The starting design is a 113-residue nanobody that sits against helices and loops of its target, a glutaredoxin domain-containing protein from a Nitrospinota bacterium.

Target: MEVSVQASSRKDVVDEGNVDSLLDGVADVYSTKSRKVIHLNIKKENPAREDVLALLMGRSGTLRAPVIKHRNTLIVGFDEETYAKVLQ

Starting design: QVQLVESGGGLVQPGRSLRLSCAASGYTVSIFGTAWYRQAPGKQRELVASIRGDGSTEYADSVKGRFTISRDNGKNTVYLQMNSLKPEDTAVYYCNVGSNSYWGQGTQVTVSS

A model of the two together, with the target as the first chain:
Amino acid sequence: MEVSVQASSRKDVVDEGNVDSLLDGVADVYSTKSRKVIHLNIKKENPAREDVLALLMGRSGTLRAPVIKHRNTLIVGFDEETYAKVLQ
Amino acid sequence: QVQLVESGGGLVQPGRSLRLSCAASGYTVSIFGTAWYRQAPGKQRELVASIRGDGSTEYADSVKGRFTISRDNGKNTVYLQMNSLKPEDTAVYYCNVGSNSYWGQGTQVTVSS
Repeated sequence: MEVSVQASSRKDVVDEGNVDSLLDGVADVYSTKSRKVIHLNIKKENPAREDVLALLMGRSGTLRAPVIKHRNTLIVGFDEETYAKVLQ
Repeated sequence: QVQLVESGGGLVQPGRSLRLSCAASGYTVSIFGTAWYRQAPGKQRELVASIRGDGSTEYADSVKGRFTISRDNGKNTVYLQMNSLKPEDTAVYYCNVGSNSYWGQGTQVTVSS
């Protein structure tokens, strides 16, 4: 199981200027905001970059936590069912 | 900051070929879509070719069979191979990314007999 760690310093901050490297190899994105899980497949849906970033970033313009990158799936925000489905 | 730099334009005779390049920074061409547009004098800018994040492509009818869009993900660069050029292909060619309409400065292609 591959698990990424949330950045906690300025050197490790992920924002719109460096987020594309996190998306390398990613097909599926699961974003949890306000108890709502949104699923997006970048490879199949061809979303605009700003639409993908809107799923990932918080009000500060930085990547929301927690973050897990597992194989070709990126999970932002916590949802127990999503974690169970993706990480099994 | 998204930056796009077009290159490869020039003056060529009809029937010849050119390859345009669009070098991107602040935007990853292997993930997100990129398009080529052109604008001839006195005309509106028109879509020429596009490549989506999944690699699928679309072309304007006027260039199908003659132009090919492709990308080199290692160089973060998108190409437009233009074969069998005609005088009506004369235009400034621009690459474009995203719904925010990021554009390069353009590269001139002139096809004249």

Every structure and outcome here is computed, not measured. Numbering is sequential along each chain rather than by an antibody scheme.

In the binder's CDR1 loop, Y27 rests on target R49, T28 hydrogen-bonds to target D20, I31 touches target L23, and F32 lies against target L23, A48, R49 and V52. CDR2 residues R52, G53 and D54 gather around target N46, while S99 in CDR3 hydrogen-bonds to target E50. Each step makes substitutions in the best binder so far, called the template.

Problem 1. R52 in CDR2 leans on target N46. Is it true that R52L would leave predicted binding unaffected?

Solution. Yes, essentially unaffected, so the template stays. Leucine still meets N46, suggesting that this contact needs no charge. Elsewhere, binder I31 gains contact with target D20, and binder S99 loses its bond to target E50.

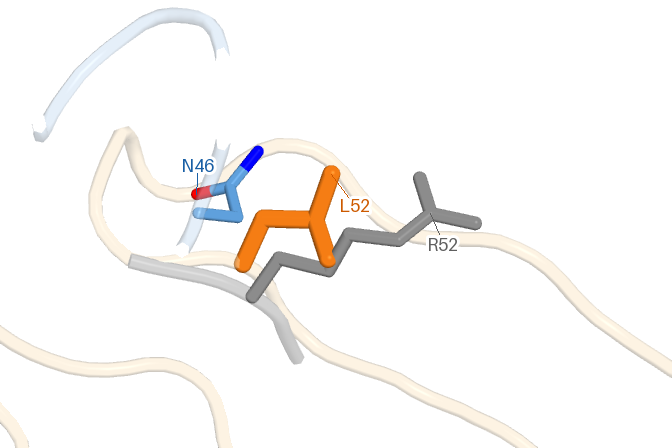
R52L beside target N46, with the old side chain gray, the new one orange and the target blue. Dashes in these pictures mark polar contacts in a single prediction; only those that persist from model to model count as bonds in the text.

Problem 2. G33 in CDR1 has no steady contact, while D54 in CDR2 hydrogen-bonds to target N46. Is G33R with D54S an upgrade?

Solution. No, a large predicted downgrade, with no reliable placement on the target. Added bulk or lost aspartate bonding could be responsible.

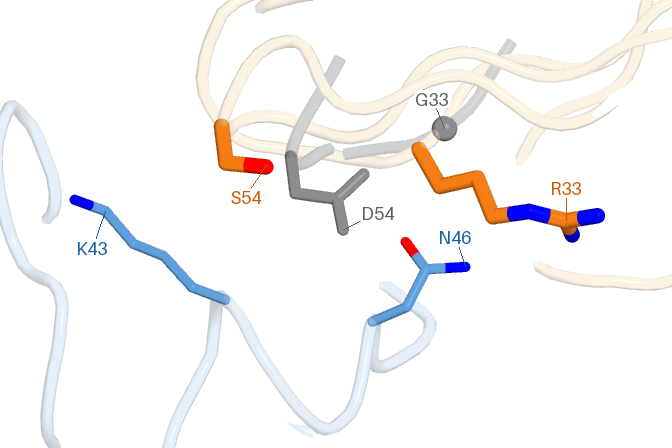
G33R and D54S with target K43 and N46.

Problem 3. T28 in CDR1 bonds to target D20 through both backbone and side chain. Might T28R make this a weaker binder?

Solution. Yes, it is predicted to be weaker, and its pose is uncertain. Arginine complements aspartate in charge, but a short hydroxyl side chain probably fits this spot better.

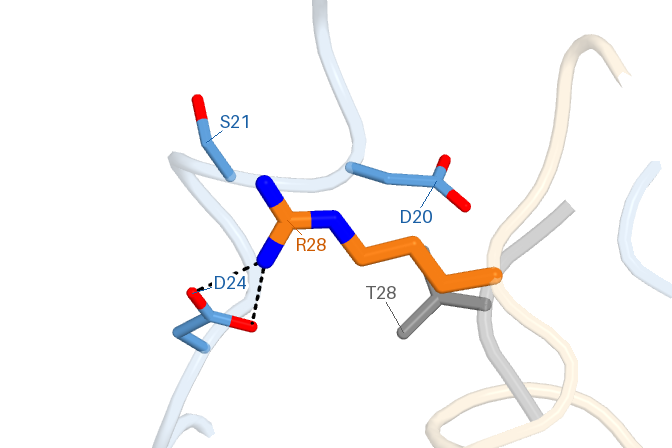
T28R with target D20, S21 and D24.

Problem 4. N100 in CDR3 makes no lasting contact with the target. What would you expect N100H to do to binding, if anything?

Solution. Probably nothing: the prediction is about level, and the template stays. Histidine finds no steady partner either, which likely explains the tie.

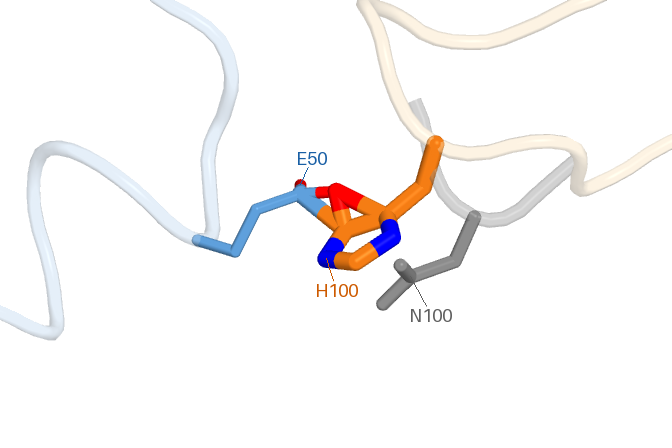
N100H with target E50.

Problem 5. In CDR1, Y27 rests on target R49 and I31 on target L23. Would Y27W with I31L leave binding unaffected?

Solution. No, predicted binding drops sharply, and no clear pose emerges. The larger ring or the shifted branch may spoil the fit, but neither is tested alone.

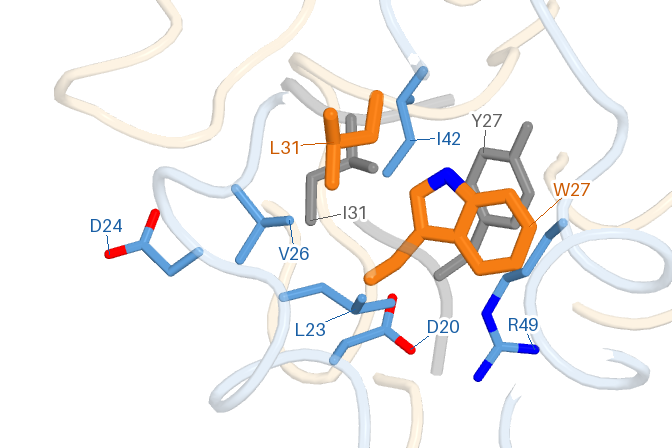
Y27W and I31L with target D20, L23 and R49 among the residues shown.

Problem 6. Y27F and I31V trim those same side chains facing target R49 and L23. Is the pair an upgrade?

Solution. No, a predicted downgrade, without a trustworthy pose. The tyrosine hydroxyl, the extra carbon of isoleucine, or both may matter.

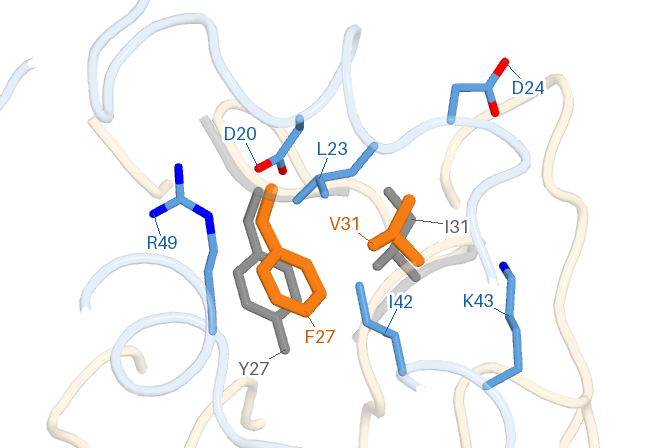
Y27F and I31V near target D20, L23 and R49.

Problem 7. G26 in CDR1 only grazes target R49. Does G26T make the nanobody a weaker binder?

Solution. Not weaker; stronger, in fact, by prediction, and G26T joins the template. Threonine settles against target G17, and its backbone hydrogen-bonds to target R49. It may also steady a loop that glycine leaves flexible.

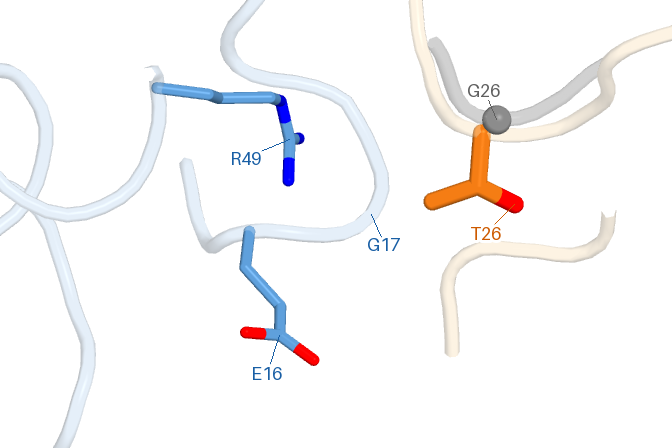
G26T with target E16, G17 and R49.

Problem 8. Binder T28 bonds to target D20, binder R52 and G53 engage target N46, and binder S99 now just brushes target E50. What would you expect from T28K, R52T, G53E and S99V together?

Solution. Probably much weaker binding, with no dependable pose in the prediction. Losing the hydroxyl at binder position 28 echoes step 3, though any of these substitutions could contribute.

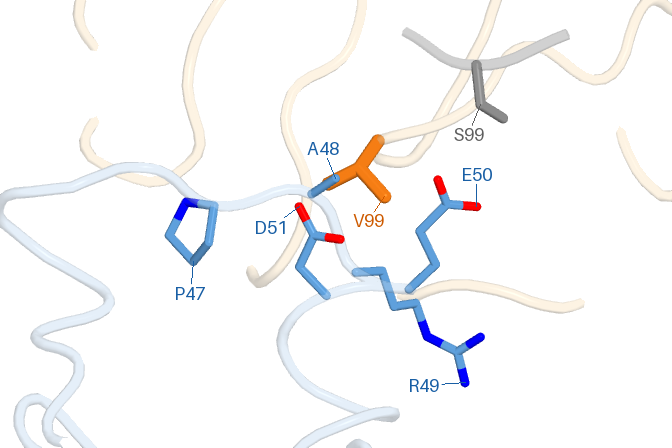
S99V laid onto the earlier design's pose, near target A48, R49 and E50.

Problem 9. R52 in CDR2 touches target N46, and G98 in CDR3 has no regular partner. Is it true that R52L with G98D would leave binding unaffected?

Solution. No, predicted binding rises, and both enter the template. Leucine keeps the N46 contact, while aspartate lightly touches target A48 and E50. Since R52L alone is neutral in step 1, G98D is the likelier cause, although such faint contacts hardly explain the gain.

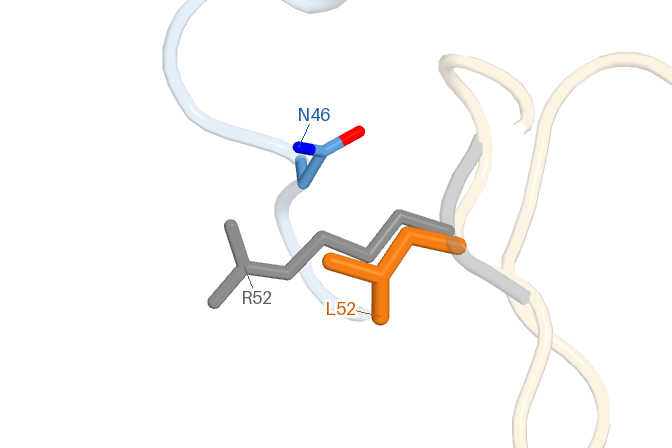
R52L with target N46.

Problem 10. Binder T28 bonds to target D20. In CDR2, G53 now skims target N46 and D54 bonds to it, while S101 in CDR3 has no steady contact. Is the combination of T28S, G53N, D54A and S101N an upgrade?

Solution. Yes, a predicted upgrade, and all four are carried forward. S28 preserves the bonds to target D20. N53 hydrogen-bonds to the backbone of target I42 and P47, and through its own backbone to target N46. A54 rests on target K43, and N101 bonds to target E50.

Elsewhere, binder I31 reaches target D20 and binder D98 bonds to the backbone of target R49, while binder T26 and S99 lose their bonds to target R49 and E50, respectively. Asparagine's amide, both donor and acceptor, plausibly suits the exposed loop backbone, but no substitution can take sole credit.

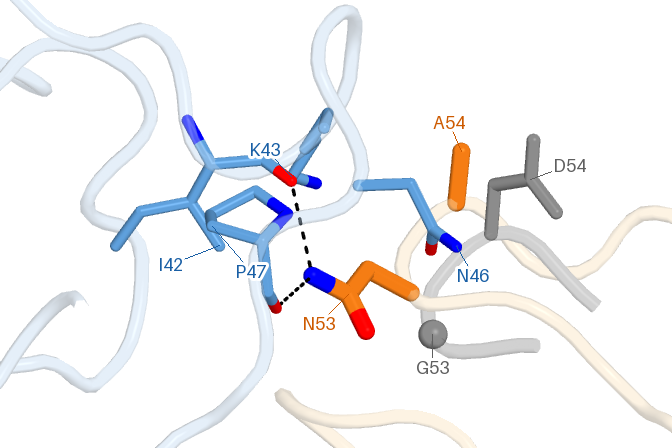
G53N and D54A with target I42, K43, N46 and P47.

Problem 11. Binder S28 and I31 cover target D20 and L23, while binder L52 and N53 hold the target loop around N46. Might S28T, I31V, L52G and N53S make a weaker binder?

Solution. Yes, far weaker in the prediction, with no settled pose. Threonine serves at position 28 in earlier templates, so suspicion falls on the three shortened side chains, which may no longer reach their partners.

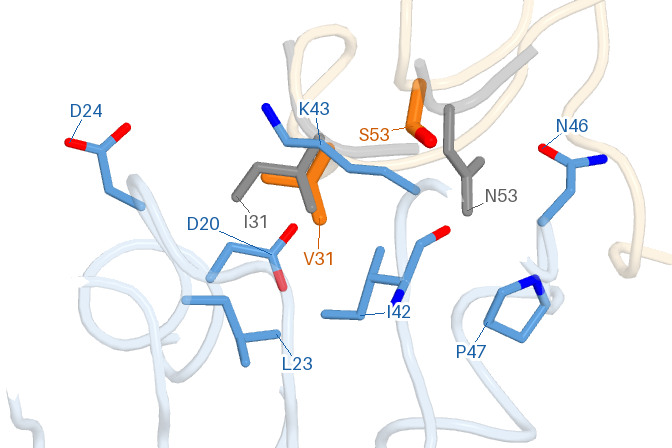
N53S and I31V laid onto the earlier design's pose, near target D20, L23, I42 and N46.

Problem 12. Binder Y27 touches target R49, binder L52 and N53 meet target N46, and binder D98 bonds to the backbone of target R49 and E50. What should Y27W, L52I, N53D and D98W do to binding?

Solution. They are predicted to weaken it greatly, leaving the placement unresolved. Aspartate lacks asparagine's donor group, and tryptophan cannot accept hydrogen bonds as aspartate does. Either loss, or simple crowding, could contribute.

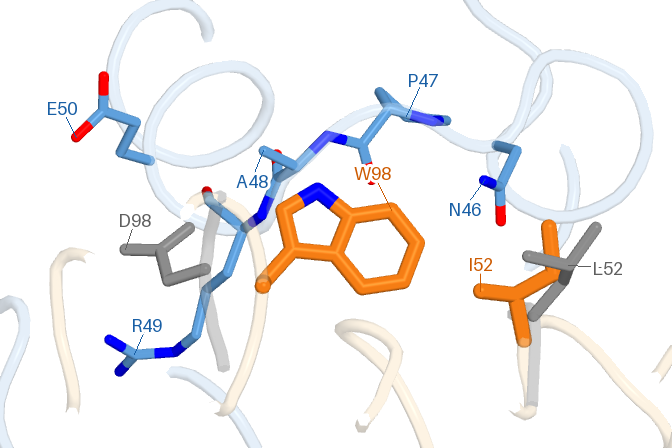
D98W and L52I laid onto the earlier design's pose, near target N46, R49 and E50.

Problem 13. Binder T26, S28 and L52 meet target G17, D20 and N46, respectively, and binder F32 lies on target L23, R49 and V52. Would T26S, S28A, F32V and L52K leave binding unaffected?

Solution. No, computed binding falls steeply, and no convincing pose remains. Removing a bonding hydroxyl and an aromatic ring plausibly undermines CDR1, though the individual effects cannot be separated.

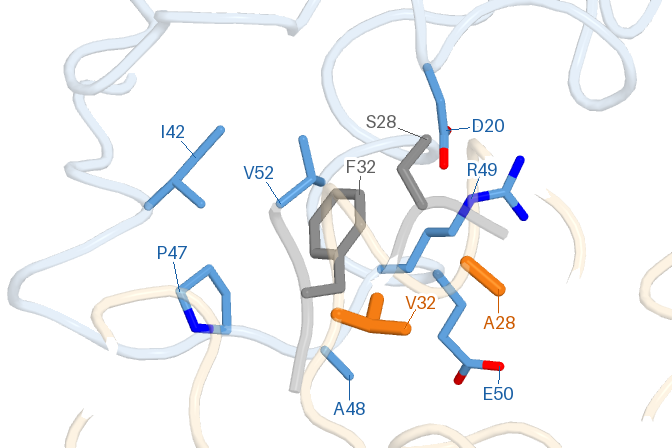
F32V and S28A laid onto the earlier design's pose, near target D20, R49 and V52.

Problem 14. A54 in CDR2 sits against target K43. Is A54S an upgrade?

Solution. No, a large predicted downgrade, with an uncertain pose. A hydroxyl may sit poorly against lysine's hydrocarbon stem. However, earlier templates carry polar aspartate here, so the contacts do not fully explain the loss.

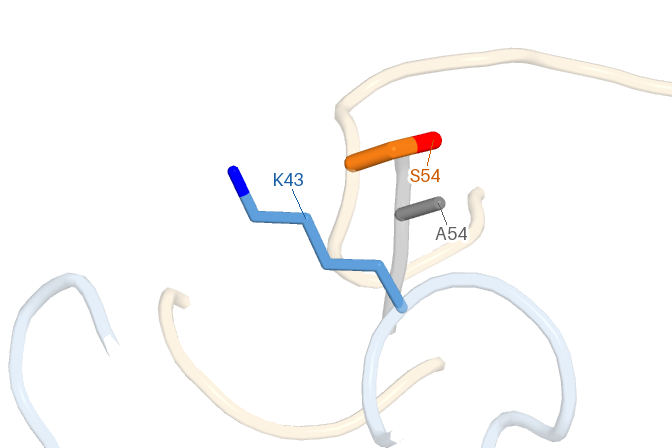
A54S with target K43.

Problem 15. S99 in CDR3 makes only glancing contact with target A48. Does S99D make this a weaker binder?

Solution. Yes, it is predicted to be much weaker and cannot be placed reliably. Another negative charge beside binder D98 and near target E50 may cause repulsion.

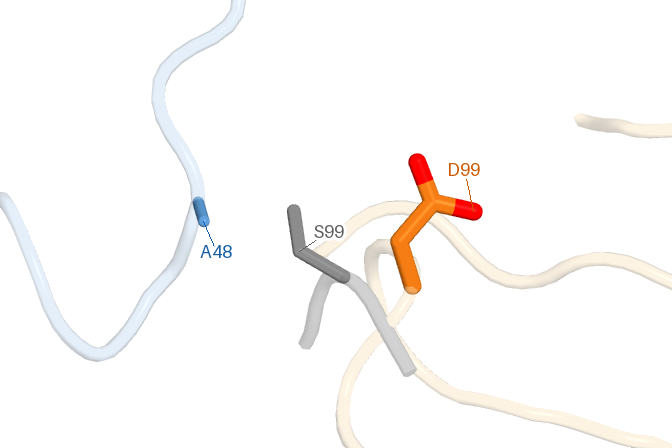
S99D laid onto the earlier design's pose, with target A48.

Problem 16. D98 in CDR3 bonds to the backbone of target R49 and E50, despite lying near the latter's negative charge. What would you expect D98H to do to binding?

Solution. Probably weaken it, according to the prediction. Histidine rests on target A48 without those backbone bonds, and binder N101 loses its bond to target E50. Aspartate's bonding apparently outweighs the charge penalty.

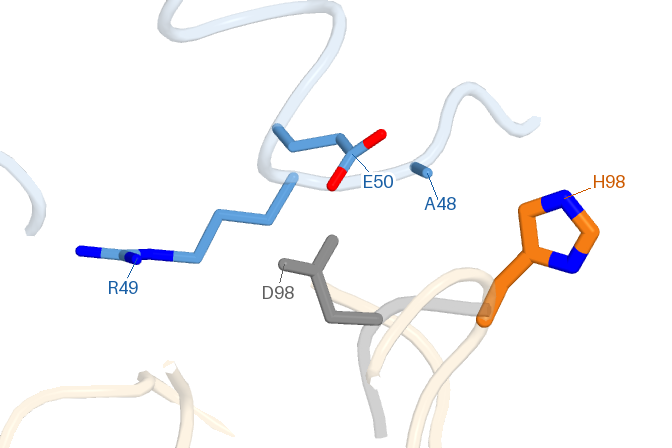
D98H with target A48, R49 and E50.

Problem 17. F32 in CDR1 nestles against target L23, R49 and V52. Is it true that F32L would leave binding unaffected?

Solution. No, predicted binding drops a long way, and the pose becomes doubtful. Leucine is also hydrophobic, so this patch seems to need the ring's size or flat shape.

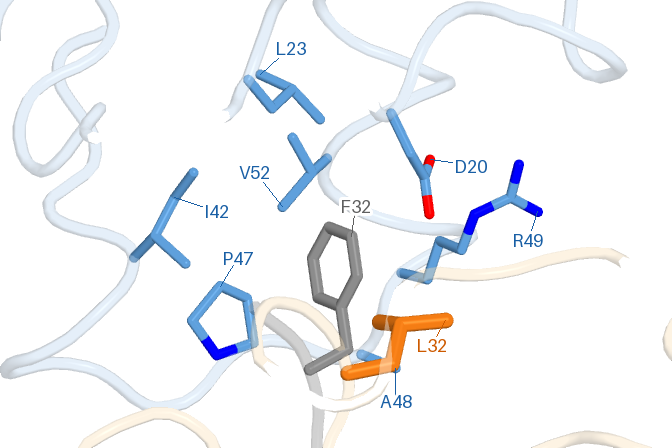
F32L laid onto the earlier design's pose, near target L23, R49 and V52.

Problem 18. Binder Y27 touches target R49, binder N53 and D98 bond to target backbone, and binder S99 grazes target A48. Is the set Y27R, N53T, D98N and S99D an upgrade?

Solution. No, a large predicted downgrade, without a credible pose. S99D is damaging alone in step 15 and may suffice, while arginine facing target R49 could add repulsion.

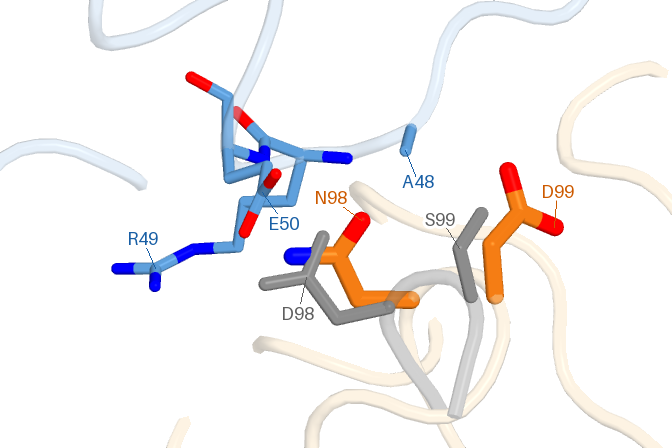
D98N and S99D laid onto the earlier design's pose, with target A48, R49 and E50.

The best design overall is the template from step 10, carrying G26T, T28S, R52L, G53N, D54A, G98D and S101N. It is predicted to bind far better than the start, and its interface is modelled with confidence.

Final design: QVQLVESGGGLVQPGRSLRLSCAASTYSVSIFGTAWYRQAPGKQRELVASILNAGSTEYADSVKGRFTISRDNGKNTVYLQMNSLKPEDTAVYYCNVDSNNYWGQGTQVTVSS

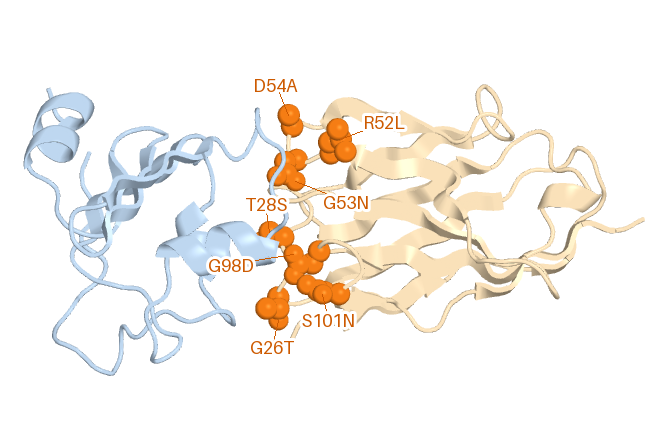
The final complex, with the target pale blue, the binder pale orange and side chains that differ from the start as orange spheres.

The predictions favor a binder that covers the hydrophobic patch at target L23 and V52 and surrounds it with hydrogen bonds. In CDR1, that means aromatic F32 on the patch, threonine at 26 against target G17, and a small hydroxyl side chain at 28 for target D20. Binder Y27 and I31 seem worth keeping, although neither is varied alone.

In CDR2, the favored combination is asparagine at 53 for the target's loop backbone and alanine at 54 against target K43, with leucine or arginine faring alike at 52 where compared directly. In CDR3, it is aspartate at 98 for the backbone of target R49 and E50, accompanied by asparagine at 101.

The predictions argue against a long, positive side chain at binder position 28, a smaller aliphatic one at 32, serine at 54, histidine at 98 and an additional negative charge at 99.